# Fitting a nanobody to the helices of a DUF465 protein

How does a binder grip a surface where oily side chains lie among acids? This site on a DUF465 domain-containing protein from Gammaproteobacteria spans helices and a connecting loop. Covering its leucines and isoleucine can also strip water from nearby polar groups, which then need new partners.

Target sequence: MLSTEQSEAFMLGEDHSLLKEFPEYKDTIAKLINVDDAFAKDTKHYNTLDKEIRELELQDSPIGDESMHQLKHDRAELKNALHHRLIAGN

Starting nanobody (VHH): EVQLLESGGGLVQPGGSLRLSCAASGFIDDVLFMYWVRQAPGKGPEWVSTIILYNGSTYYADSVKGRFTISRDNSKNTLYLQMNSLRAEDTAVYYCAKNPFFKNLLSKAYRGQGTLVTVSS

Co-folded model of the target and the binder:
Amino acid sequence: MLSTEQSEAFMLGEDHSLLKEFPEYKDTIAKLINVDDAFAKDTKHYNTLDKEIRELELQDSPIGDESMHQLKHDRAELKNALHHRLIAGN
Amino acid sequence: EVQLLESGGGLVQPGGSLRLSCAASGFIDDVLFMYWVRQAPGKGPEWVSTIILYNGSTYYADSVKGRFTISRDNSKNTLYLQMNSLRAEDTAVYYCAKNPFFKNLLSKAYRGQGTLVTVSS
């Protein structure tokens, strides 16, 4: 059985999830996912985009620098938008 | 489950054009990117092009930039690669794929069966 620290690292090591970025909003994230369809969709989008970027980085970014820069920009924009919703939804 | 089927390959002379199609059945909102990858005889896979489905942005390998255009027709769930000014070096099996990684190209879950493009005089 994995330790609590190993289990958390395993879960978080797969992506830069919204929860990892904003752990102080844990309860707000859980609430909004259940009551706000747009927030749930955008959170899934963020987590998927973050996972894809991390996989591309691990494999030396096979899709070129220009596309990587755009993906990272999109991730940052989505993170900022979600952060504003977390502040508003507390 | 997404299934992908490439078509449009064939024999073409240098300087010619072809348009590849990738028909997707079961296309879902969760797919963020689609790719064209190619594999020349005796070589490893090479990323060709990316389309970001949620905003339509497109990107190309330097070797094809200015000659190839990736596009999508949402009404038909179809991805395209327009290839112009073809060269012998473009000879390869072309795949549409949900990611560009060689490991995943061994699995039909991530790519179609491929379509052969041969550029020869």

All structures and binding effects here are computed, not measured. Residues are numbered sequentially along each chain, without an antibody numbering scheme.

Initially, the binder's CDR1 loop covers target Leu49 and its neighbours, CDR2 follows the helix from target Glu66 to Asp74, and CDR3 rests near target Leu56. Each round mutates the current lead, the best design so far.

## Round 1: Phe33 to Leu, Tyr59 to Glu, Lys103 to Arg

With these three mutations, the modelled interaction gets stronger. In CDR2, Tyr59 hydrogen-bonds to target Gln70, whereas Glu59 bonds to target Ser67 and the backbone of Asp65 through Ser67. Exposed amides at the start of a helix suit a carboxylate, perhaps offsetting repulsion from target Glu66, which loses its salt bridge to binder Lys65.

Binder Leu33 gives up target Leu49, and binder Arg103 grazes target Gln59. No mutation can be credited alone, and all three enter the current lead.

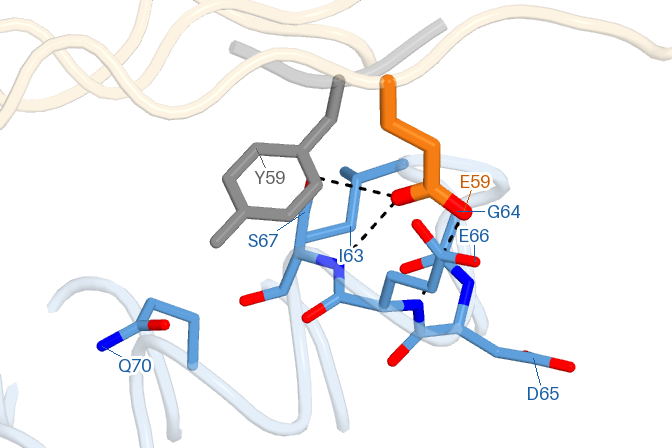
Binder Tyr59 to Glu near target Asp65, Glu66 and Ser67, with the old side chain gray, the new one orange and target residues blue. The close-ups each come from a single predicted structure, whose polar contacts are dashed; a bond that most other predictions lack is treated as absent in the text.

## Round 2: Tyr35 to Phe, Tyr54 to Arg, Glu59 to Leu

This combination makes the modelled interaction far weaker, and no reliable pose emerges. In the current lead, Tyr35 touches target Ile63, Tyr54 hydrogen-bonds to target Asp74, and Glu59 engages the target backbone. Leucine's side chain cannot accept hydrogen bonds, which is one possible cause among several. The set is dropped.

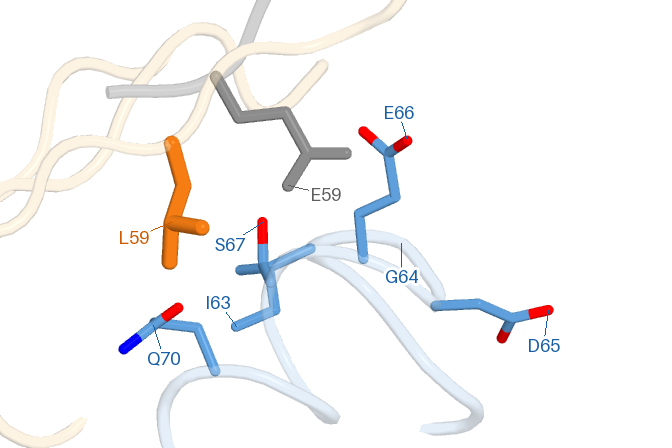
Binder Glu59 to Leu beside target Asp65, Glu66 and Ser67.

## Round 3: Tyr54 to Phe

Predicted binding weakens sharply with phenylalanine here, so tyrosine stays. In CDR2, Tyr54 lies against target His45, Leu71 and Asp74 and hydrogen-bonds to that aspartate. The variant cannot be placed reliably, but since only a hydroxyl is removed, that bond is the likely loss.

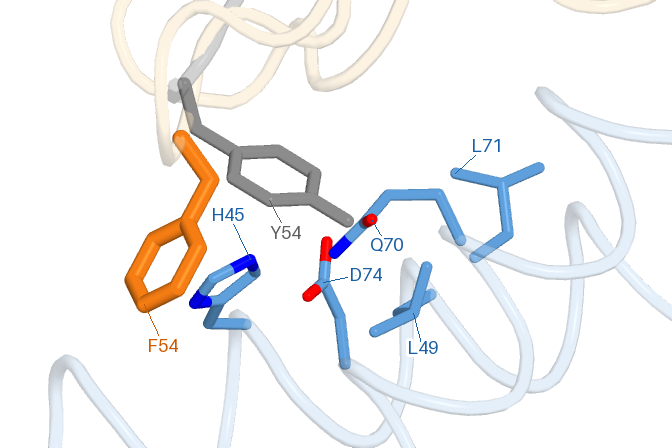
Binder Tyr54 to Phe among target His45, Leu71 and Asp74.

## Round 4: Leu32 to Pro

Proline leaves the modelled interaction much weaker and is rejected. Leu32 in CDR1 covers target Thr48, Leu49 and Glu52. Proline has less reach and restricts the backbone, so it may disturb this fit, though there is no dependable structure to check.

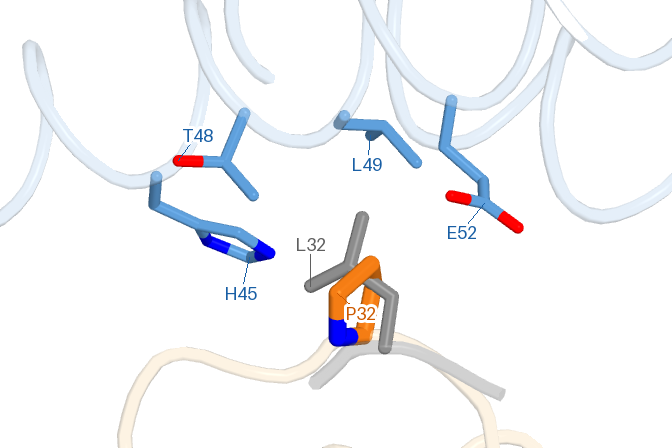
Binder Leu32 to Pro facing target Thr48, Leu49 and Glu52.

## Round 5: Phe101 to His

The modelled interaction is essentially unchanged by histidine. Either ring at this CDR3 position rests on target Gln59, suggesting that the contact tolerates added polarity. The current lead keeps Phe101.

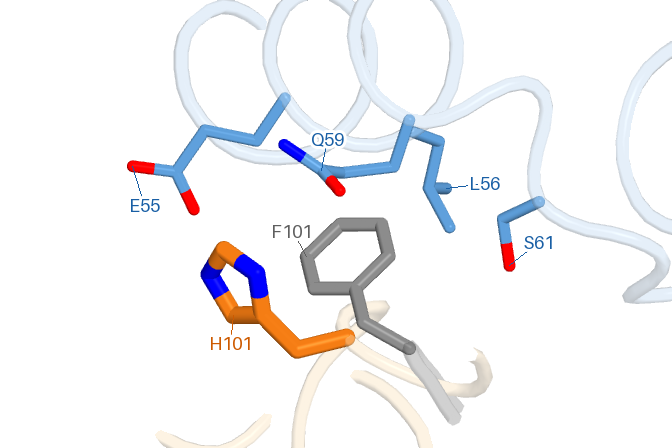
Binder Phe101 to His near target Leu56 and Gln59.

## Round 6: Thr50 to Asn

Asparagine strengthens the modelled interaction and joins the current lead. Thr50 in CDR2 hydrogen-bonds to the backbone of target Ile63, while Asn50 reaches target Ser67 and the backbone of Gly64. Its longer side chain, both a donor and an acceptor, may better fit this junction of loop and helix. Binder Leu33 also gains contact with target Ile63.

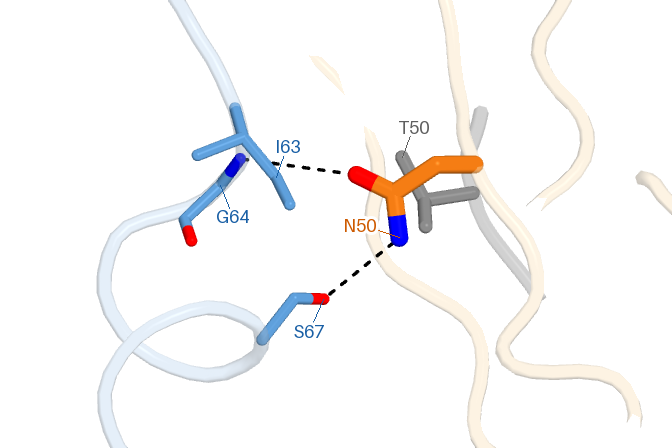
Binder Thr50 to Asn beside target Ile63, Gly64 and Ser67.

## Round 7: Tyr54 to Phe

Repeated with Asn50 present, this mutation again gives a far weaker modelled interaction. No trustworthy pose is found, and the new bonds at binder position 50 apparently cannot replace the one from Tyr54 to target Asp74. Tyrosine remains.

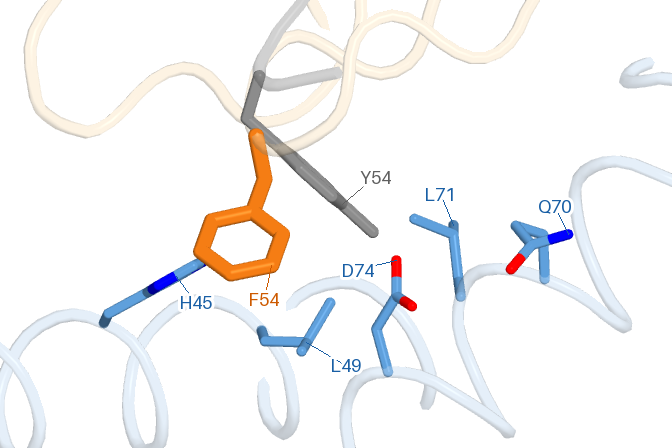
Binder Tyr54 to Phe with target His45, Gln70 and Asp74.

## Round 8: Leu32 to Tyr, Leu33 to Ala, Arg103 to Tyr

Together these greatly weaken predicted binding and are discarded. In the current lead, Leu32 covers target Leu49, Leu33 meets target Ile63 and Leu71, and Arg103 only brushes target Gln59. Enlarging one leucine while shrinking the other could spoil the nonpolar fit, but the variant's placement is too uncertain to tell.

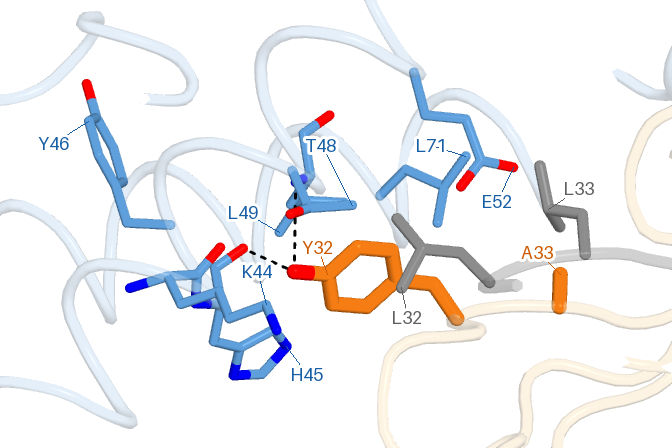
Binder Leu32 to Tyr and Leu33 to Ala near target Leu49, Glu52 and Leu71.

## Round 9: Asn99 to Lys

The modelled interaction grows stronger with lysine. Asn99 in CDR3 touches and hydrogen-bonds to target Glu52, whereas Lys99 forms salt bridges with target Glu52 and Glu55. These acids sit about a helical turn apart, and a flexible, positive side chain seems well suited to joining them. Lys99 is carried forward.

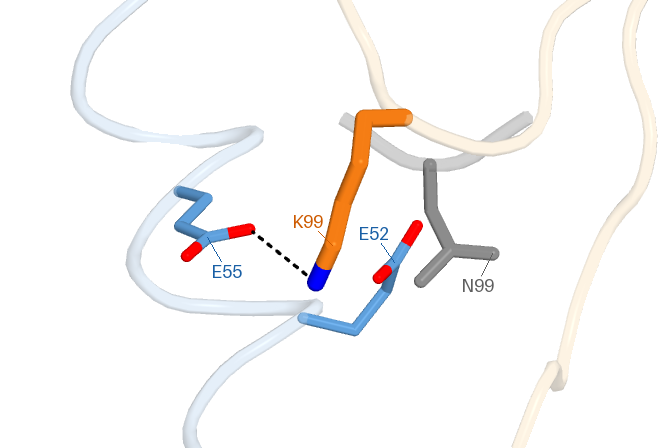
Binder Asn99 to Lys opposite target Glu52 and Glu55.

## Round 10: Tyr54 to Phe

Alongside Lys99, phenylalanine still makes the modelled interaction much weaker and is set aside. This time there is a pose to inspect. The ring stays against target His45 and Asp74, but the hydrogen bond to Asp74 disappears, supporting the inference that the hydroxyl matters.

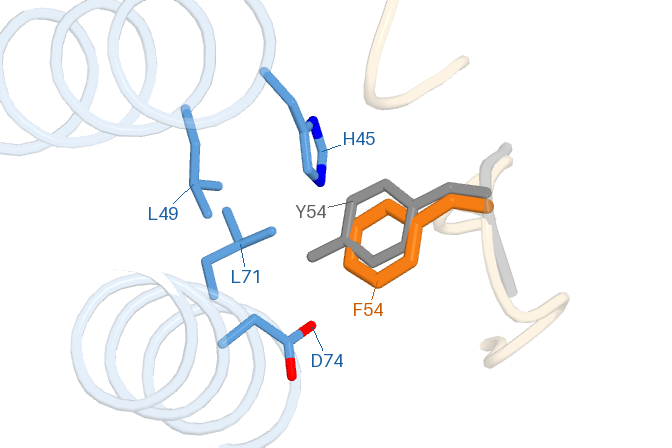
Binder Tyr54 to Phe beside target His45 and Asp74.

## Round 11: Asp30 to Trp, Glu59 to Asn, Arg103 to His

Predicted binding falls steeply for this trio, leaving the current lead in place. Trp30 rests on target Lys44, which Asp30 only skims, and His103 grazes target Gln59. Asn59 touches target Ser67 but lacks the glutamate's hydrogen bonds. That loss plausibly outweighs the added packing, although it is not tested alone.

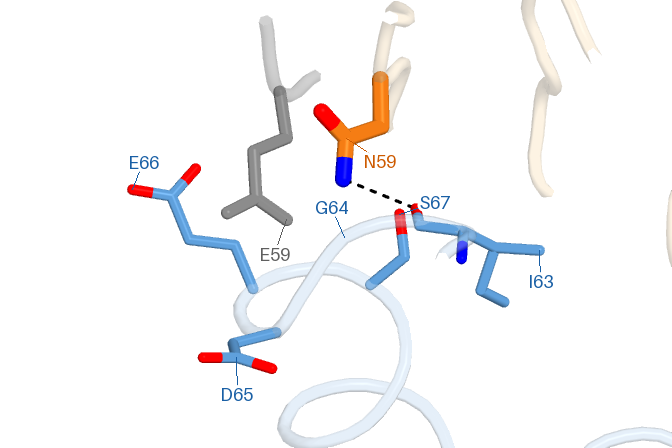
Binder Glu59 to Asn near target Gly64, Glu66 and Ser67.

## Round 12: Tyr54 to Ile

A far weaker modelled interaction follows, and isoleucine is not kept. Where Tyr54 reaches target His45 and Asp74, Ile54 makes no lasting contact. The shorter, branched side chain appears to sacrifice both ring packing and the hydrogen bond.

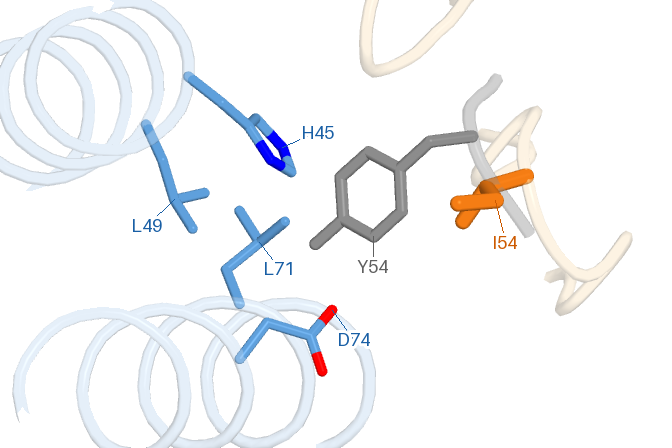
Binder Tyr54 to Ile with target His45 and Asp74.

## Round 13: Leu33 to Phe, Glu59 to Tyr, Arg103 to Lys

Restoring these starting residues weakens the modelled interaction greatly. Phe33 regains target Leu49, and neither residue at binder position 103 holds a contact. Tyr59 lies along target Glu66, Ser67 and Gln70 without the glutamate's hydrogen bonds, again suggesting that packing is a poor substitute there. The current lead stands.

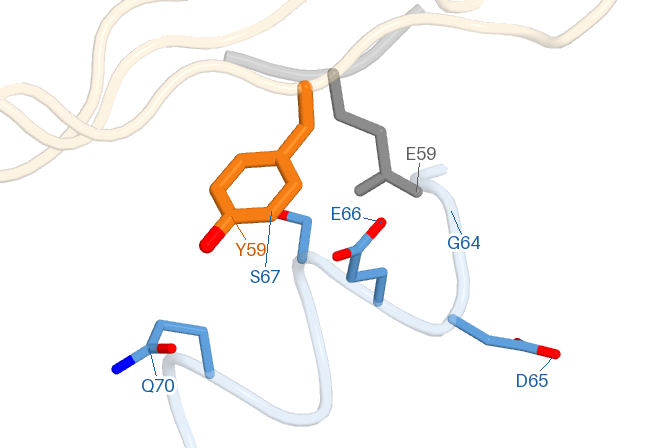
Binder Glu59 to Tyr alongside target Glu66, Ser67 and Gln70.

## Round 14: Tyr54 to Leu, Pro100 to Ile, Phe101 to Leu

The modelled interaction becomes much weaker, with no convincing pose, and all three are dropped. In the current lead, Pro100 sits on target Leu56, while Phe101 has no steady partner. Losing the bond from Tyr54 to target Asp74 could suffice, so the effect of the CDR3 mutations is unknown.

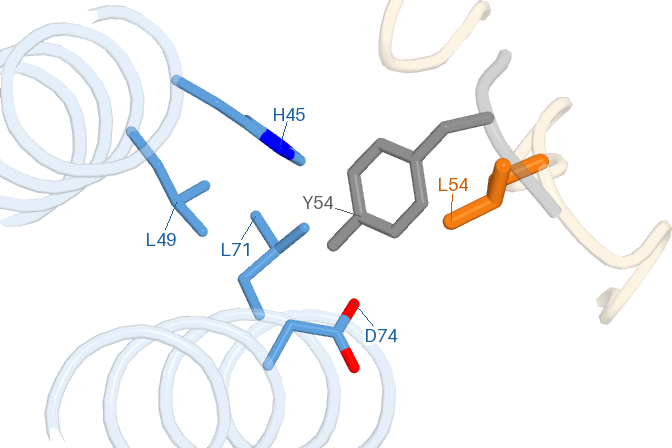
Binder Tyr54 to Leu near target His45, Leu71 and Asp74.

## Round 15: Leu32 to His, Tyr35 to Leu, Phe101 to Gly

These mutations weaken predicted binding and are not adopted. His32 keeps the leucine's partners, adds target His45 and hydrogen-bonds to target Thr48 and Glu52. However, Leu35 scarcely reaches target Ile63, Gly101 only brushes target Ser61, and binder Lys99 loses its salt bridge to target Glu52. The losses seem to exceed the gains.

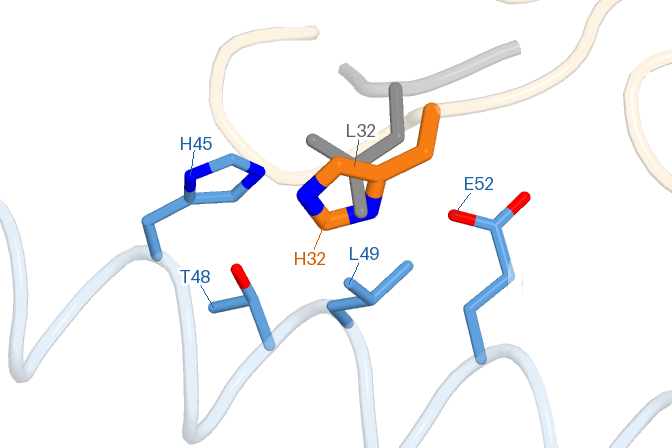
Binder Leu32 to His among target His45, Thr48, Leu49 and Glu52.

## Round 16: Leu32 to Ser, Tyr54 to Thr, Lys99 to Asn

Here the modelled interaction is far weaker, and the current lead is retained. The original side chains supply packing on target Leu49, a hydrogen bond to target Asp74 and salt bridges to target Glu52 and Glu55. Shortening all three probably undermines these contacts, though no reliable pose shows how.

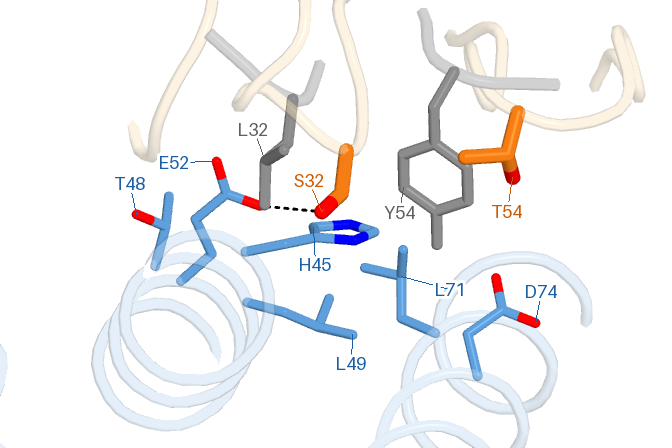
Binder Leu32 to Ser and Tyr54 to Thr with target His45, Leu49 and Asp74.

## Round 17: Asp30 to Thr, Leu33 to Arg, Pro100 to Ser

Predicted binding drops heavily, so this set is rejected. Asp30 is peripheral, but Leu33 touches target Glu52 and Leu71, and Pro100 covers target Leu56. Charged or polar replacements may suit those target leucines poorly, a tentative reading because the variant has no settled pose.

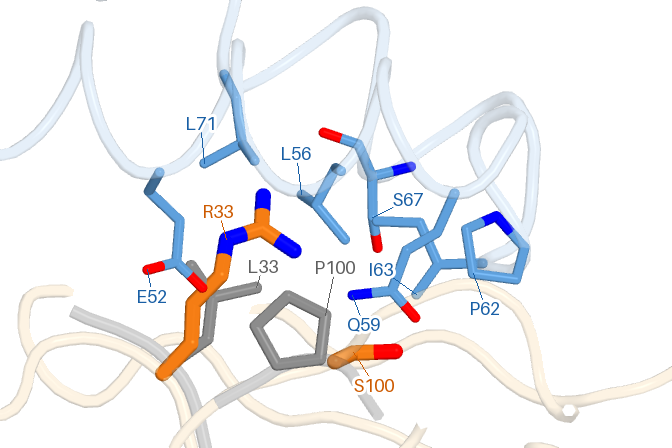
Binder Leu33 to Arg and Pro100 to Ser, overlaid on the earlier design's pose, near target Glu52, Leu56 and Leu71.

## Round 18: Val31 to Ile, Asn50 to Thr, Lys99 to Asp

The modelled interaction gets weaker with this group, and none is kept. Binder position 31 makes no steady contact either way. Thr50 trades a hydrogen bond with target Ser67 for one with the Ile63 backbone. Asp99 forfeits the salt bridges to target Glu52 and Glu55, and repulsion between the acids may add to the cost.

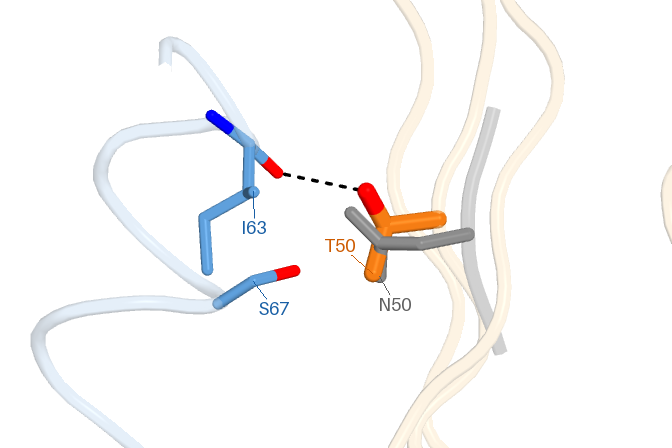
Binder Asn50 to Thr beside target Ile63 and Ser67.

## Round 19: Ile52 to Thr

Threonine makes the modelled interaction much weaker, so isoleucine stays. Binder Ile52 in CDR2 nestles against target Ser67, Gln70 and Leu71, while Thr52 holds none of these contacts. This spot appears to need nonpolar bulk that threonine lacks.

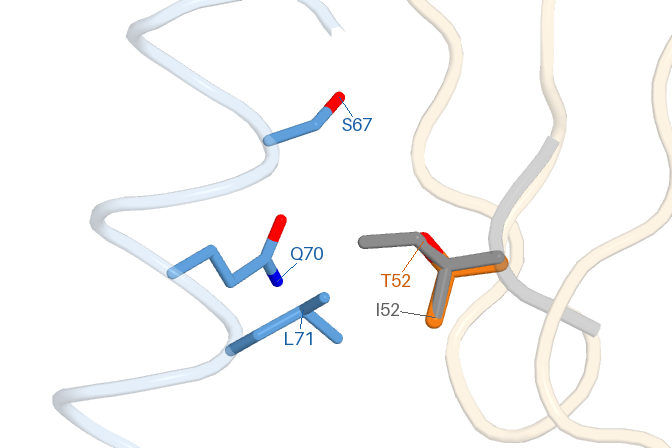
Binder Ile52 to Thr facing target Ser67, Gln70 and Leu71.

## The resulting design

The best design is the lead from round 9, with far stronger predicted binding than the start and a moderately confident interface model. It carries Phe33 to Leu, Thr50 to Asn, Tyr59 to Glu, Asn99 to Lys and Lys103 to Arg.

Final sequence: EVQLLESGGGLVQPGGSLRLSCAASGFIDDVLLMYWVRQAPGKGPEWVSNIILYNGSTEYADSVKGRFTISRDNSKNTLYLQMNSLRAEDTAVYYCAKKPFFRNLLSKAYRGQGTLVTVSS

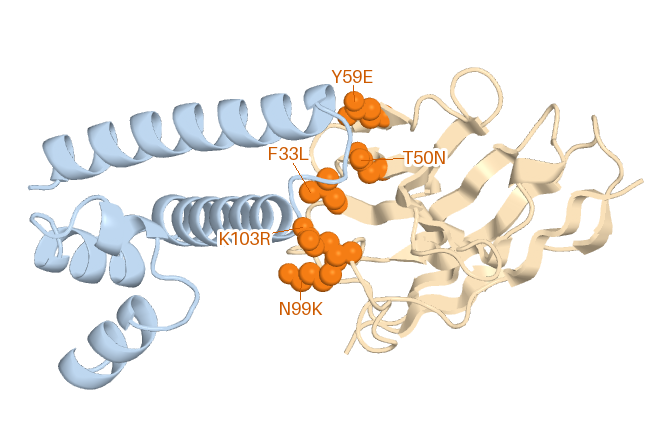
The whole final complex, with the target pale blue, the binder pale orange and side chains that differ from the start as orange spheres.

## What this target wants from a binder

The predictions favor nonpolar packing combined with well-placed polar partners. Binder Leu32, Leu33 and Ile52 cover the area around target Leu49 and Leu71, binder Tyr35 and Trp47 meet target Ile63, and binder Pro100 rests on target Leu56.

Single mutations support tyrosine at binder position 54 for target Asp74, asparagine at 50 for target Ser67, and lysine at 99 for target Glu52 and Glu55. Glutamate at binder position 59 also appears favored against the start of the helix, though that evidence comes only from combined mutations. Binder position 101 tolerates histidine.

The predictions argue against removing the hydroxyl of binder Tyr54, putting proline at 32 or trimming Ile52 to threonine. Less directly, they disfavor an acid at 99 and exchanging the hydrogen bonds of Glu59 for packing alone.